Biochemist: A lone arginine stands out at this site on a bacterial DUF882 domain-containing protein, among helical residues and loops rich in proline and serine. Our binder is a nanobody, and both chains are numbered sequentially.

The target is: MPSLSPHFRLEELACRCGCGGEAQPEILANLTRVVLMLERVRLAIGHKPIRITSGYRCAKHNKAVGGRPQSLHLTGRAADIQVDDLLPSQLQAIVIKSVPEAHGIGRHARFTHLDVRGFRLIFDYS

The starting binder is: QVQLVETGGGLVQPGGSLRLSCTASGFTLPILLMTWYRQAPGKQRELVAVILTINGWINYTDSVRGRFTISRDNTKNMVYLQMNSLKPEDTAVYYCNVNGSDSWGQGTQVTVSS

Folding the sequences together gives this model.
């Protein structure tokens, strides 16, 4: 699996079902926007490693994990991430302040959702 | 401001060849992905080919695989599309793009007609 950027490989953003749908050119173009945003997040948190818990999801996998039918993960425009030394709320706050390339910025109990939907949206999950 | 300039389009007979060029300028972020899109009249813009800058990885939409070749000049922000064995269904305005951005040039017209 090729690198998309200096610190992120395509496999980190791949559908966890193993379908390979992340290699579709349209999905890949969207994932490139996501990793550019994630490179900025990495800089904002002092170069700490970012763990991607979910990137692109195919329709079958999205349904299997309870994702919404219009999830931006379905088109490779979103990533759910964790950073070991930061709570999801702390990471959310840093991204809000320092990463204008992040558009949707959601706090979950276990991760922070970031996306490139085209407009700023700050929200909490469940 | 990002600027994208496409050149090399033209009128060609079926089976012919064209080489498109794109110059990209005005970027403040590193260029990670360069792409070619096309848009036929009345249709949505569709992705044709991609190249990753870090390692030269390439992919194509199925309809052009084996006929089109994307390449880039690593020392310049230029990307190329060599189009061989052209078909009437390749008729479109061709656009380049950088990093999947919302910035677009004017495009270059490719017309394949007998």

Structural biologist: The structures and binding effects we discuss, however plausible, are computed and not measured. Each mutant is made from, and compared with, the best binder so far, the parent sequence.

Biochemist: In CDR3, the backbone of Gly100 hydrogen-bonds to target Arg33. Does G100A weaken binding?

Structural biologist: No, predicted binding looks unaffected. Alanine rests against target Ala29 and Arg33 without that hydrogen bond, perhaps an even trade, and binder Asn55 meets target Pro2. The parent sequence stays.

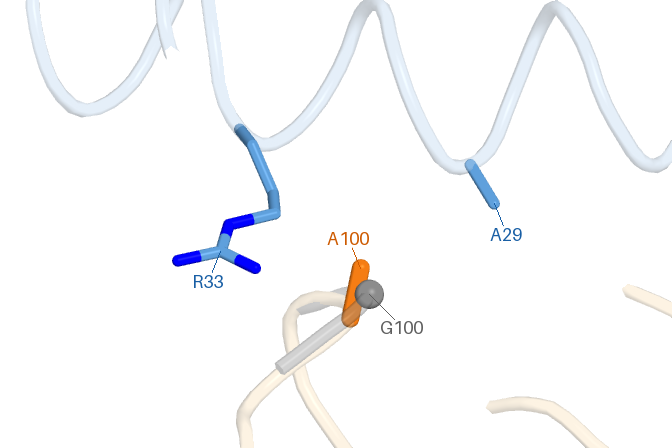
G100A beside target Ala29 and Arg33, with the old side chain gray, the new one orange and target residues blue. Dashes in these pictures mark polar contacts in a single prediction; the text follows the consensus of the predictions, so the two can differ.

Biochemist: I58T+G100A adds a mutation at CDR2's Ile58, which has no steady target contact. Does it bind more tightly than the parent sequence?

Structural biologist: Yes, it is predicted to, and both mutations carry forward. Ala100 touches target Ala29 and Arg33, this time keeping the backbone hydrogen bond. Since G100A alone is neutral, Thr58 seems to contribute, but it makes no steady contact to explain how.

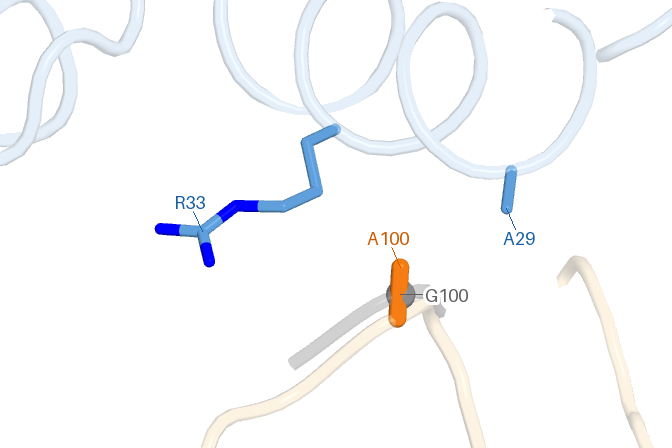
G100A in the double mutant, with target Ala29 and Arg33.

Biochemist: How would you characterise A100E, replacing that alanine against target Ala29 and Arg33?

Structural biologist: Very unfavourable: predicted binding suffers badly, and no reliable complex emerges. Glutamate might seem a natural partner for arginine, but this spot against the helix probably has room only for a small residue.

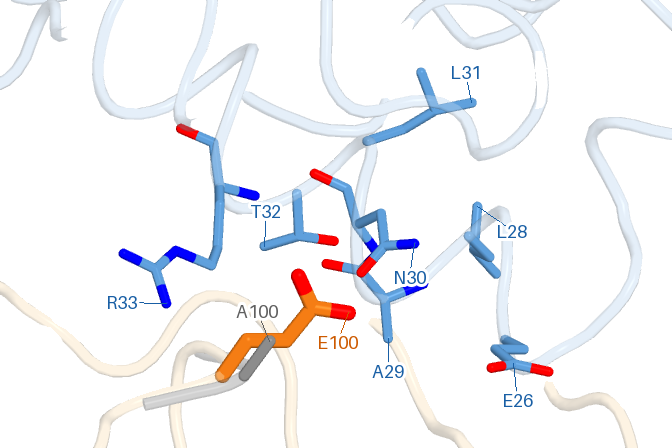
A100E laid onto the parent's pose, near target Glu26, Ala29, Thr32 and Arg33.

Biochemist: Asp102 in CDR3 forms a salt bridge with target Arg33. Is the binder worse after D102F?

Structural biologist: Yes, it is predicted to bind worse. Phenylalanine lies against Arg33, but that apparently cannot make up for the lost charge pairing.

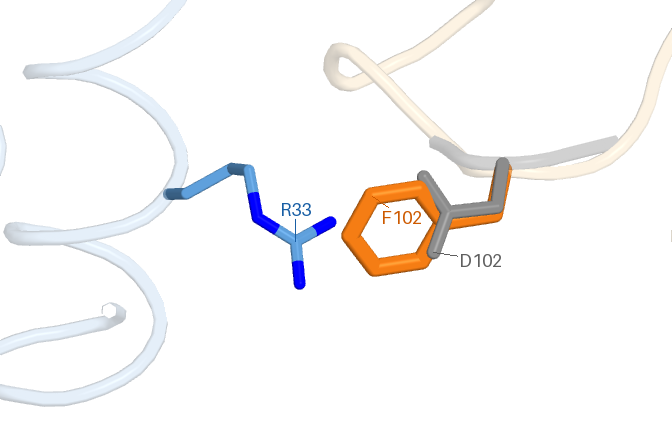
D102F with target Arg33.

Biochemist: Leu33 in CDR1 sits on target Ala29 and Thr32. Asn59 in CDR2 touches target Pro25 and hydrogen-bonds to the backbone of Ala23. Does L33H+N59W weaken binding?

Structural biologist: Yes, severely in the prediction, with no convincing placement on the target. Histidine brings polarity to a nonpolar contact, and tryptophan may crowd out a hydrogen bond, but this pair cannot separate the two.

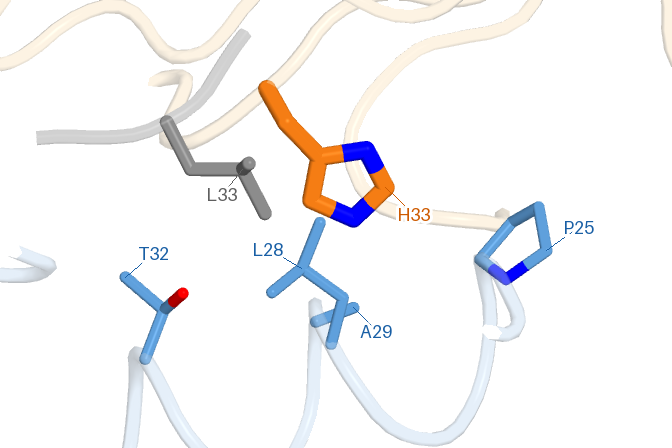
L33H with target Pro25, Leu28, Ala29 and Thr32.

Biochemist: L33M+L52S changes the same leucine and CDR2's Leu52, which lies against target Pro2 and Leu4. Does it bind more tightly?

Structural biologist: No, modelled binding is far weaker and the orientation uncertain. Serine could leave that hydrophobic patch uncovered, and flexible methionine may fit the helix poorly. Either could be responsible.

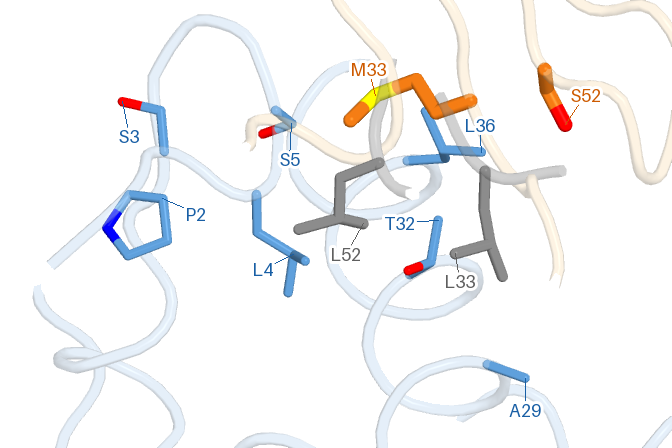
L33M+L52S with target Pro2, Leu4, Ala29 and Thr32.

Biochemist: Leu32 in CDR1 contacts target Ser5 and Leu36, while Asn55 in CDR2 only grazes target Pro2 and Ser3. What is the effect of L32D+N55A?

Structural biologist: Strongly unfavourable in the prediction, which settles on no dependable arrangement. Burying a charge beside Leu36 would be costly, though alanine's share is unknown.

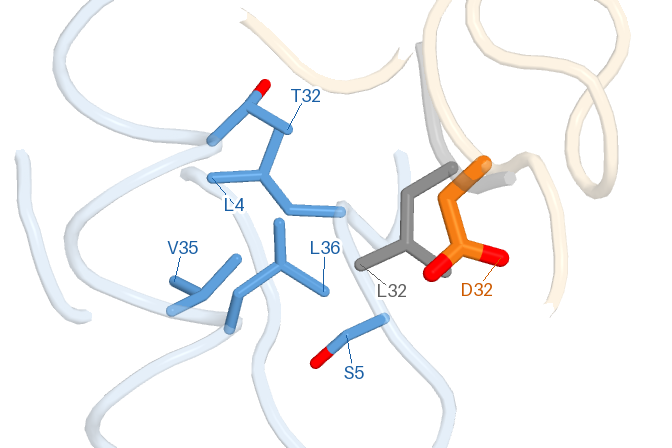
L32D laid onto the parent's pose, near target Leu4, Ser5, Val35 and Leu36.

Biochemist: L52N+D102S replaces the leucine on target Pro2 and Leu4 and the aspartate paired with Arg33. Is this a worse binder?

Structural biologist: Yes, it is expected to bind much worse, and cannot be placed with confidence. Giving up hydrophobic packing and a salt bridge together plausibly loosens two separate parts of the interface.

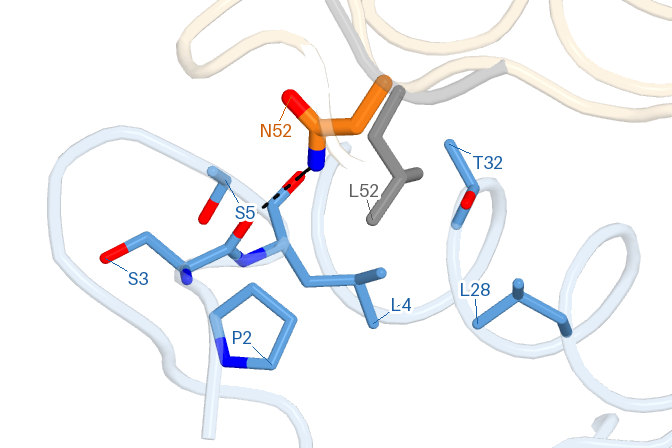
L52N with target Pro2, Leu4, Leu28 and Thr32.

Biochemist: Asn99 in CDR3 leans on target Leu36. Does N99M weaken binding?

Structural biologist: Yes, the model says it does. Methionine contacts target Thr32 and Arg33 instead, with a backbone hydrogen bond to Arg33. Binder Leu33 gains target Leu28, and Asn55 bonds to the backbone of target Ser3. However, binder Asn59 loses Pro25, and Ala100 loses both Ala29 and its bond to Arg33. The longer side chain seems to unsettle the fit.

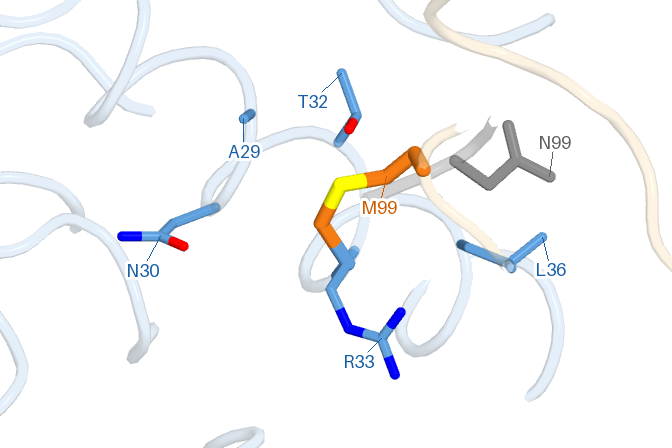
N99M with target Ala29, Thr32, Arg33 and Leu36.

Biochemist: Trp57 in CDR2 rests on target Pro2. Does the W57Y mutant bind more tightly than the parent sequence?

Structural biologist: Yes, it is predicted to bind more tightly and becomes the parent sequence. Tyrosine reaches both Pro2 and Leu28 of the target, and binder Asn55 gains a hydrogen bond to the backbone of target Ser3. The smaller ring may settle more easily between those nonpolar residues.

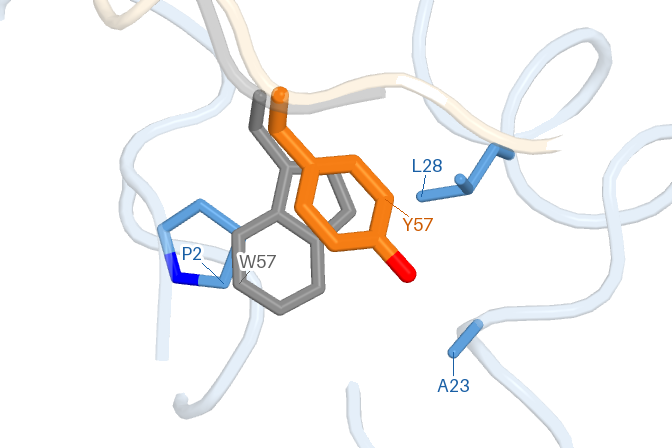
W57Y with target Pro2, Ala23 and Leu28.

Biochemist: How would you characterise N99R, at the asparagine touching target Leu36?

Structural biologist: Highly unfavourable: computed binding suffers, leaving no trustworthy complex. A long, charged side chain probably suits neither the space nor the leucine, and target Arg33 may repel it.

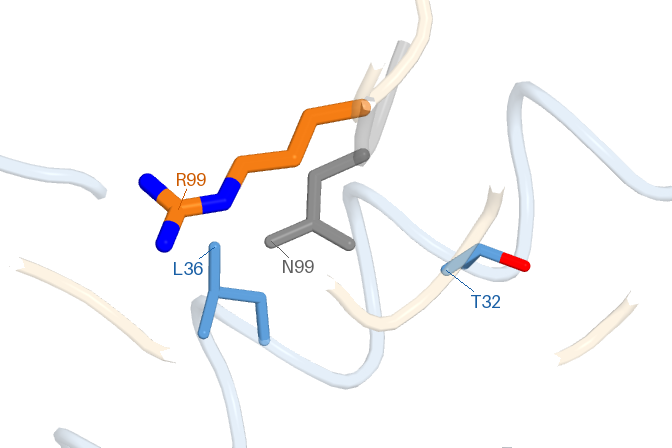
N99R with target Thr32 and Leu36.

Biochemist: N55Y+N99E alters that asparagine along with Asn55, which now touches target Pro2 and bonds to Ser3. Is the binder worse?

Structural biologist: Yes, far worse by prediction, with its position unresolved. Glutamate puts a charge near target Leu36, and tyrosine may strain the CDR2 loop. The blame cannot be divided.

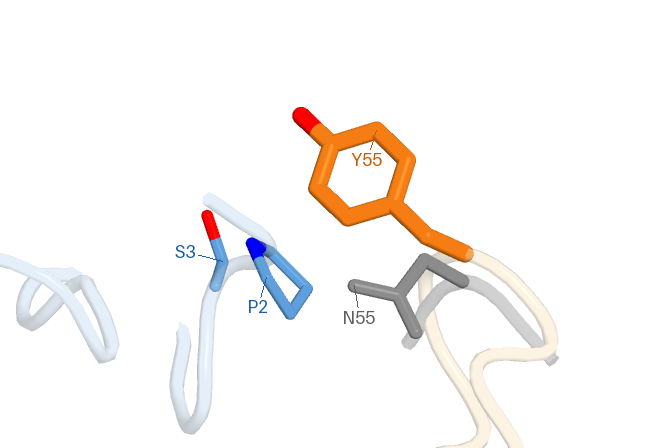
N55Y with target Pro2 and Ser3.

Biochemist: Does L32N, replacing the leucine on target Ser5 and Leu36, weaken binding?

Structural biologist: Yes, the predicted loss is large. Asparagine keeps Leu36 but loses Ser5, and binder Asn55 loses its bond to target Ser3. Even an uncharged residue of similar size falls short, suggesting that leucine's nonpolar surface matters for spanning the target's N-terminal loop and helix.

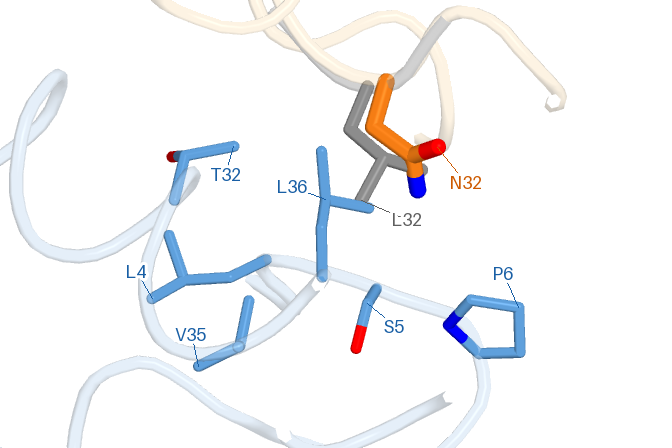
L32N with target Leu4, Ser5, Val35 and Leu36.

Biochemist: N99D keeps the shape of the asparagine against target Leu36. Does it bind more tightly?

Structural biologist: No, predicted binding is much weaker, and no clear docking arrangement appears. With size nearly unchanged, the new charge or the lost amide is the likely cause. Since methionine and arginine also fare poorly, this position seems to need something both compact and neutral.

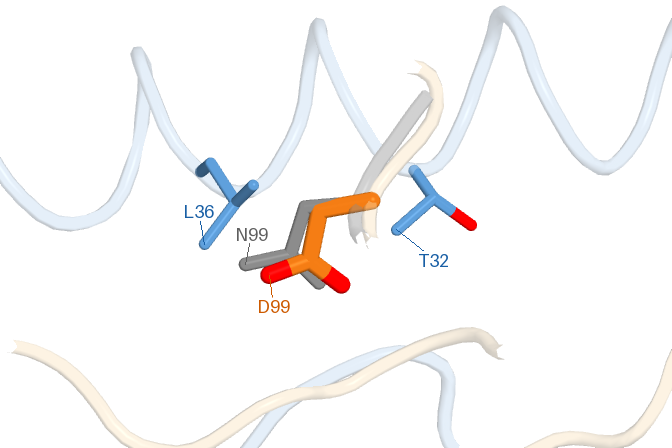
N99D with target Thr32 and Leu36.

Biochemist: What is the effect of N55G, removing the side chain of the residue that touches target Pro2 and bonds to Ser3?

Structural biologist: Very favourable: predicted binding improves greatly, and this becomes the parent sequence. Glycine has no steady target contact, so contacts do not explain the gain. It can adopt backbone angles that other residues resist, which may relax the CDR2 turn.

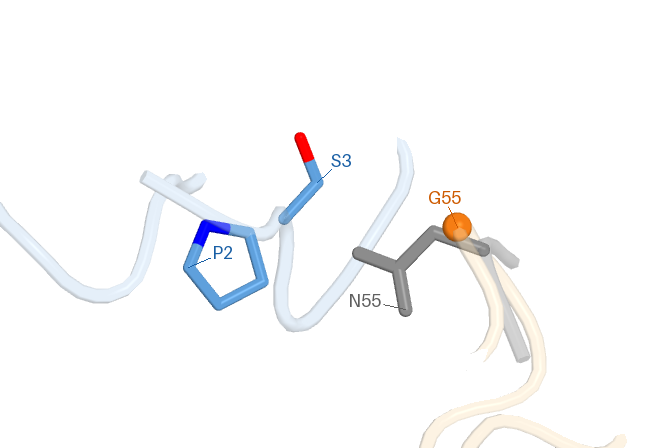
N55G with target Pro2 and Ser3.

Biochemist: Leu52 covers target Pro2 and Leu4, and Tyr57 covers Pro2 and Leu28. Is the binder worse after L52I+Y57F?

Structural biologist: No, it is predicted to bind about the same, so the parent sequence stays. Both residues keep their contacts, and isoleucine adds target Leu28. Nonpolar bulk is preserved, and the tyrosine hydroxyl appears dispensable, at least in this pairing.

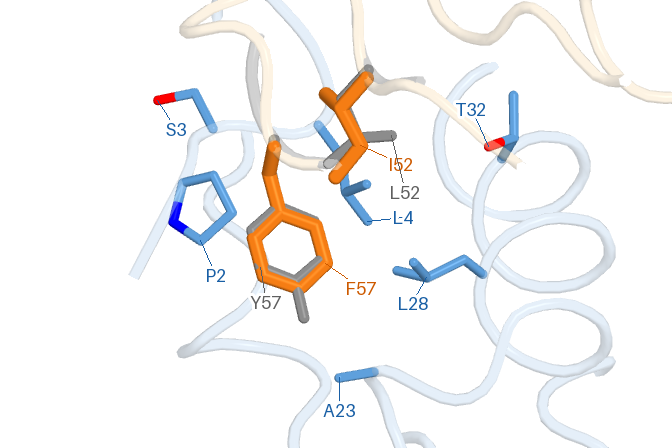
L52I+Y57F with target Pro2, Leu4 and Leu28.

Biochemist: L33F+N99P replaces the leucine on target Ala29 and Thr32 and the asparagine on Leu36. Does it weaken binding?

Structural biologist: Yes, drastically in the model, which finds no credible fit. Phenylalanine may be too bulky against the helix, and proline could distort CDR3. Neither is isolated here.

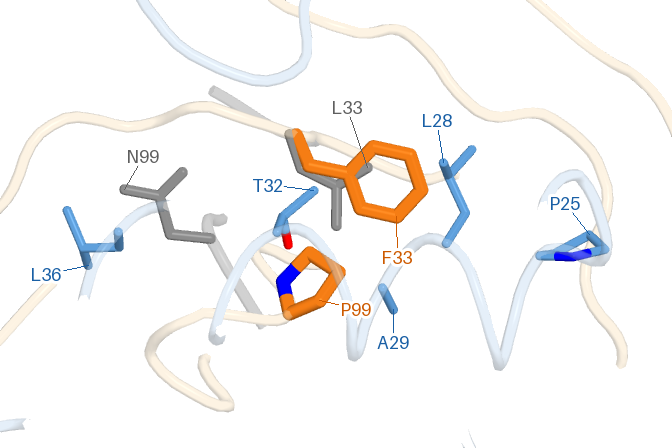
L33F+N99P with target Ala29, Thr32 and Leu36.

Biochemist: With L33H alone at that contact with target Ala29 and Thr32, is binding tighter than for the parent sequence?

Structural biologist: No, it is predicted to be far weaker, without a well-defined complex. Histidine is therefore damaging even with binder Asn59 intact. Its flat, polar ring presumably cannot match leucine's fit against these small helix residues.

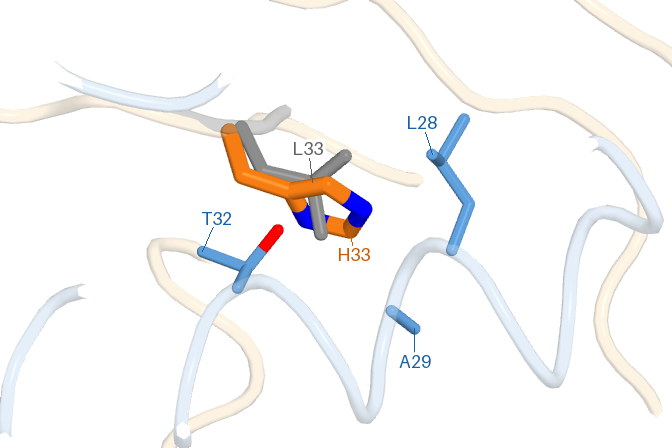
L33H with target Leu28, Ala29 and Thr32.

Biochemist: Leu52 lies on target Pro2 and Leu4, and Ile54, also in CDR2, on Ser3, Ser5 and Pro6. How would you characterise L52T+I54V?

Structural biologist: Very unfavourable: expected binding falls sharply. Threonine merely brushes target Ser3, Leu4 and Leu28, while valine keeps Ser3 and Ser5 but loses Pro6. Shortening both side chains probably thins the packing along the target's N-terminal loop, though their separate costs are unknown.

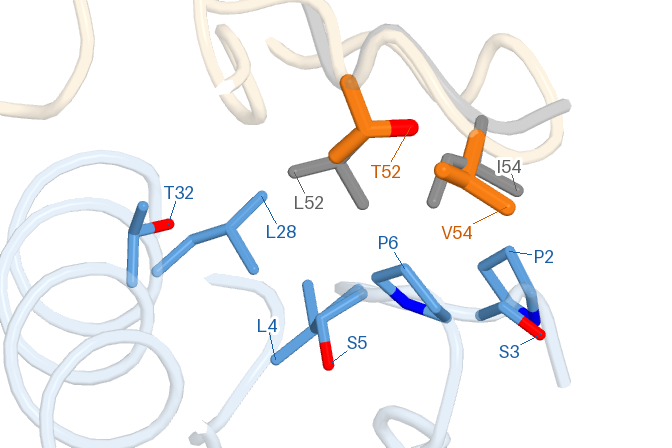
L52T+I54V with target Pro2, Ser3, Leu4, Ser5 and Pro6.

Biochemist: Which design comes out best overall?

Structural biologist: The one carrying N55G+W57Y+I58T+G100A. It is predicted to bind far better than the starting nanobody, with a confidently modelled interface.

Its sequence is: QVQLVETGGGLVQPGGSLRLSCTASGFTLPILLMTWYRQAPGKQRELVAVILTIGGYTNYTDSVRGRFTISRDNTKNMVYLQMNSLKPEDTAVYYCNVNASDSWGQGTQVTVSS

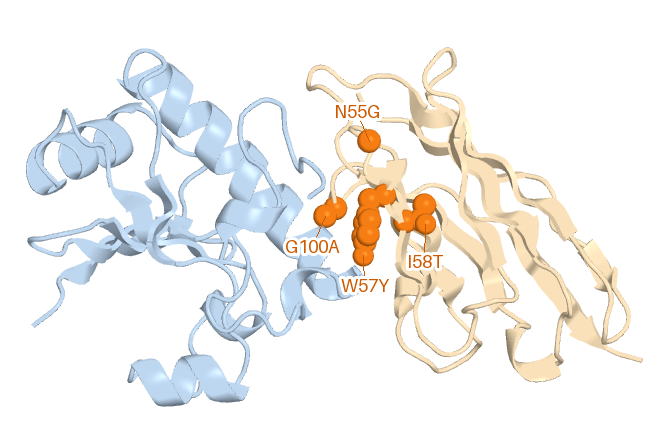
The whole final complex, with the target pale blue, the binder pale orange and side chains that differ from the start as orange spheres.

Biochemist: So what does this target want from a binder?

Structural biologist: The predictions favour close, mostly nonpolar packing across its N-terminal loop and helix. That means binder Leu32 on target Ser5 and Leu36, and binder Leu33 on Ala29 and Thr32. Position 52 suits leucine, or perhaps isoleucine, over target Pro2 and Leu4, with Ile54 alongside reaching Pro6. Position 57 suits a single aromatic ring between target Pro2 and Leu28. Framework Leu47 and CDR2's Val50 cover target Pro25, although neither is varied here.

Among polar residues, they favour keeping Asn99 against target Leu36 and Asp102 as the partner of Arg33. Asn59 supplies a hydrogen bond to the backbone of target Ala23, but is never changed alone. Small residues suit positions 55 and 100, glycine and alanine respectively, with Thr58 accompanying the alanine.

They argue against polar replacements for binder Leu32 and Leu33, charge or extra length at 99, glutamate at 100 and, from double mutants only, small polar residues at 52. More contact is not always better, since the largest predicted gain comes from removing a side chain.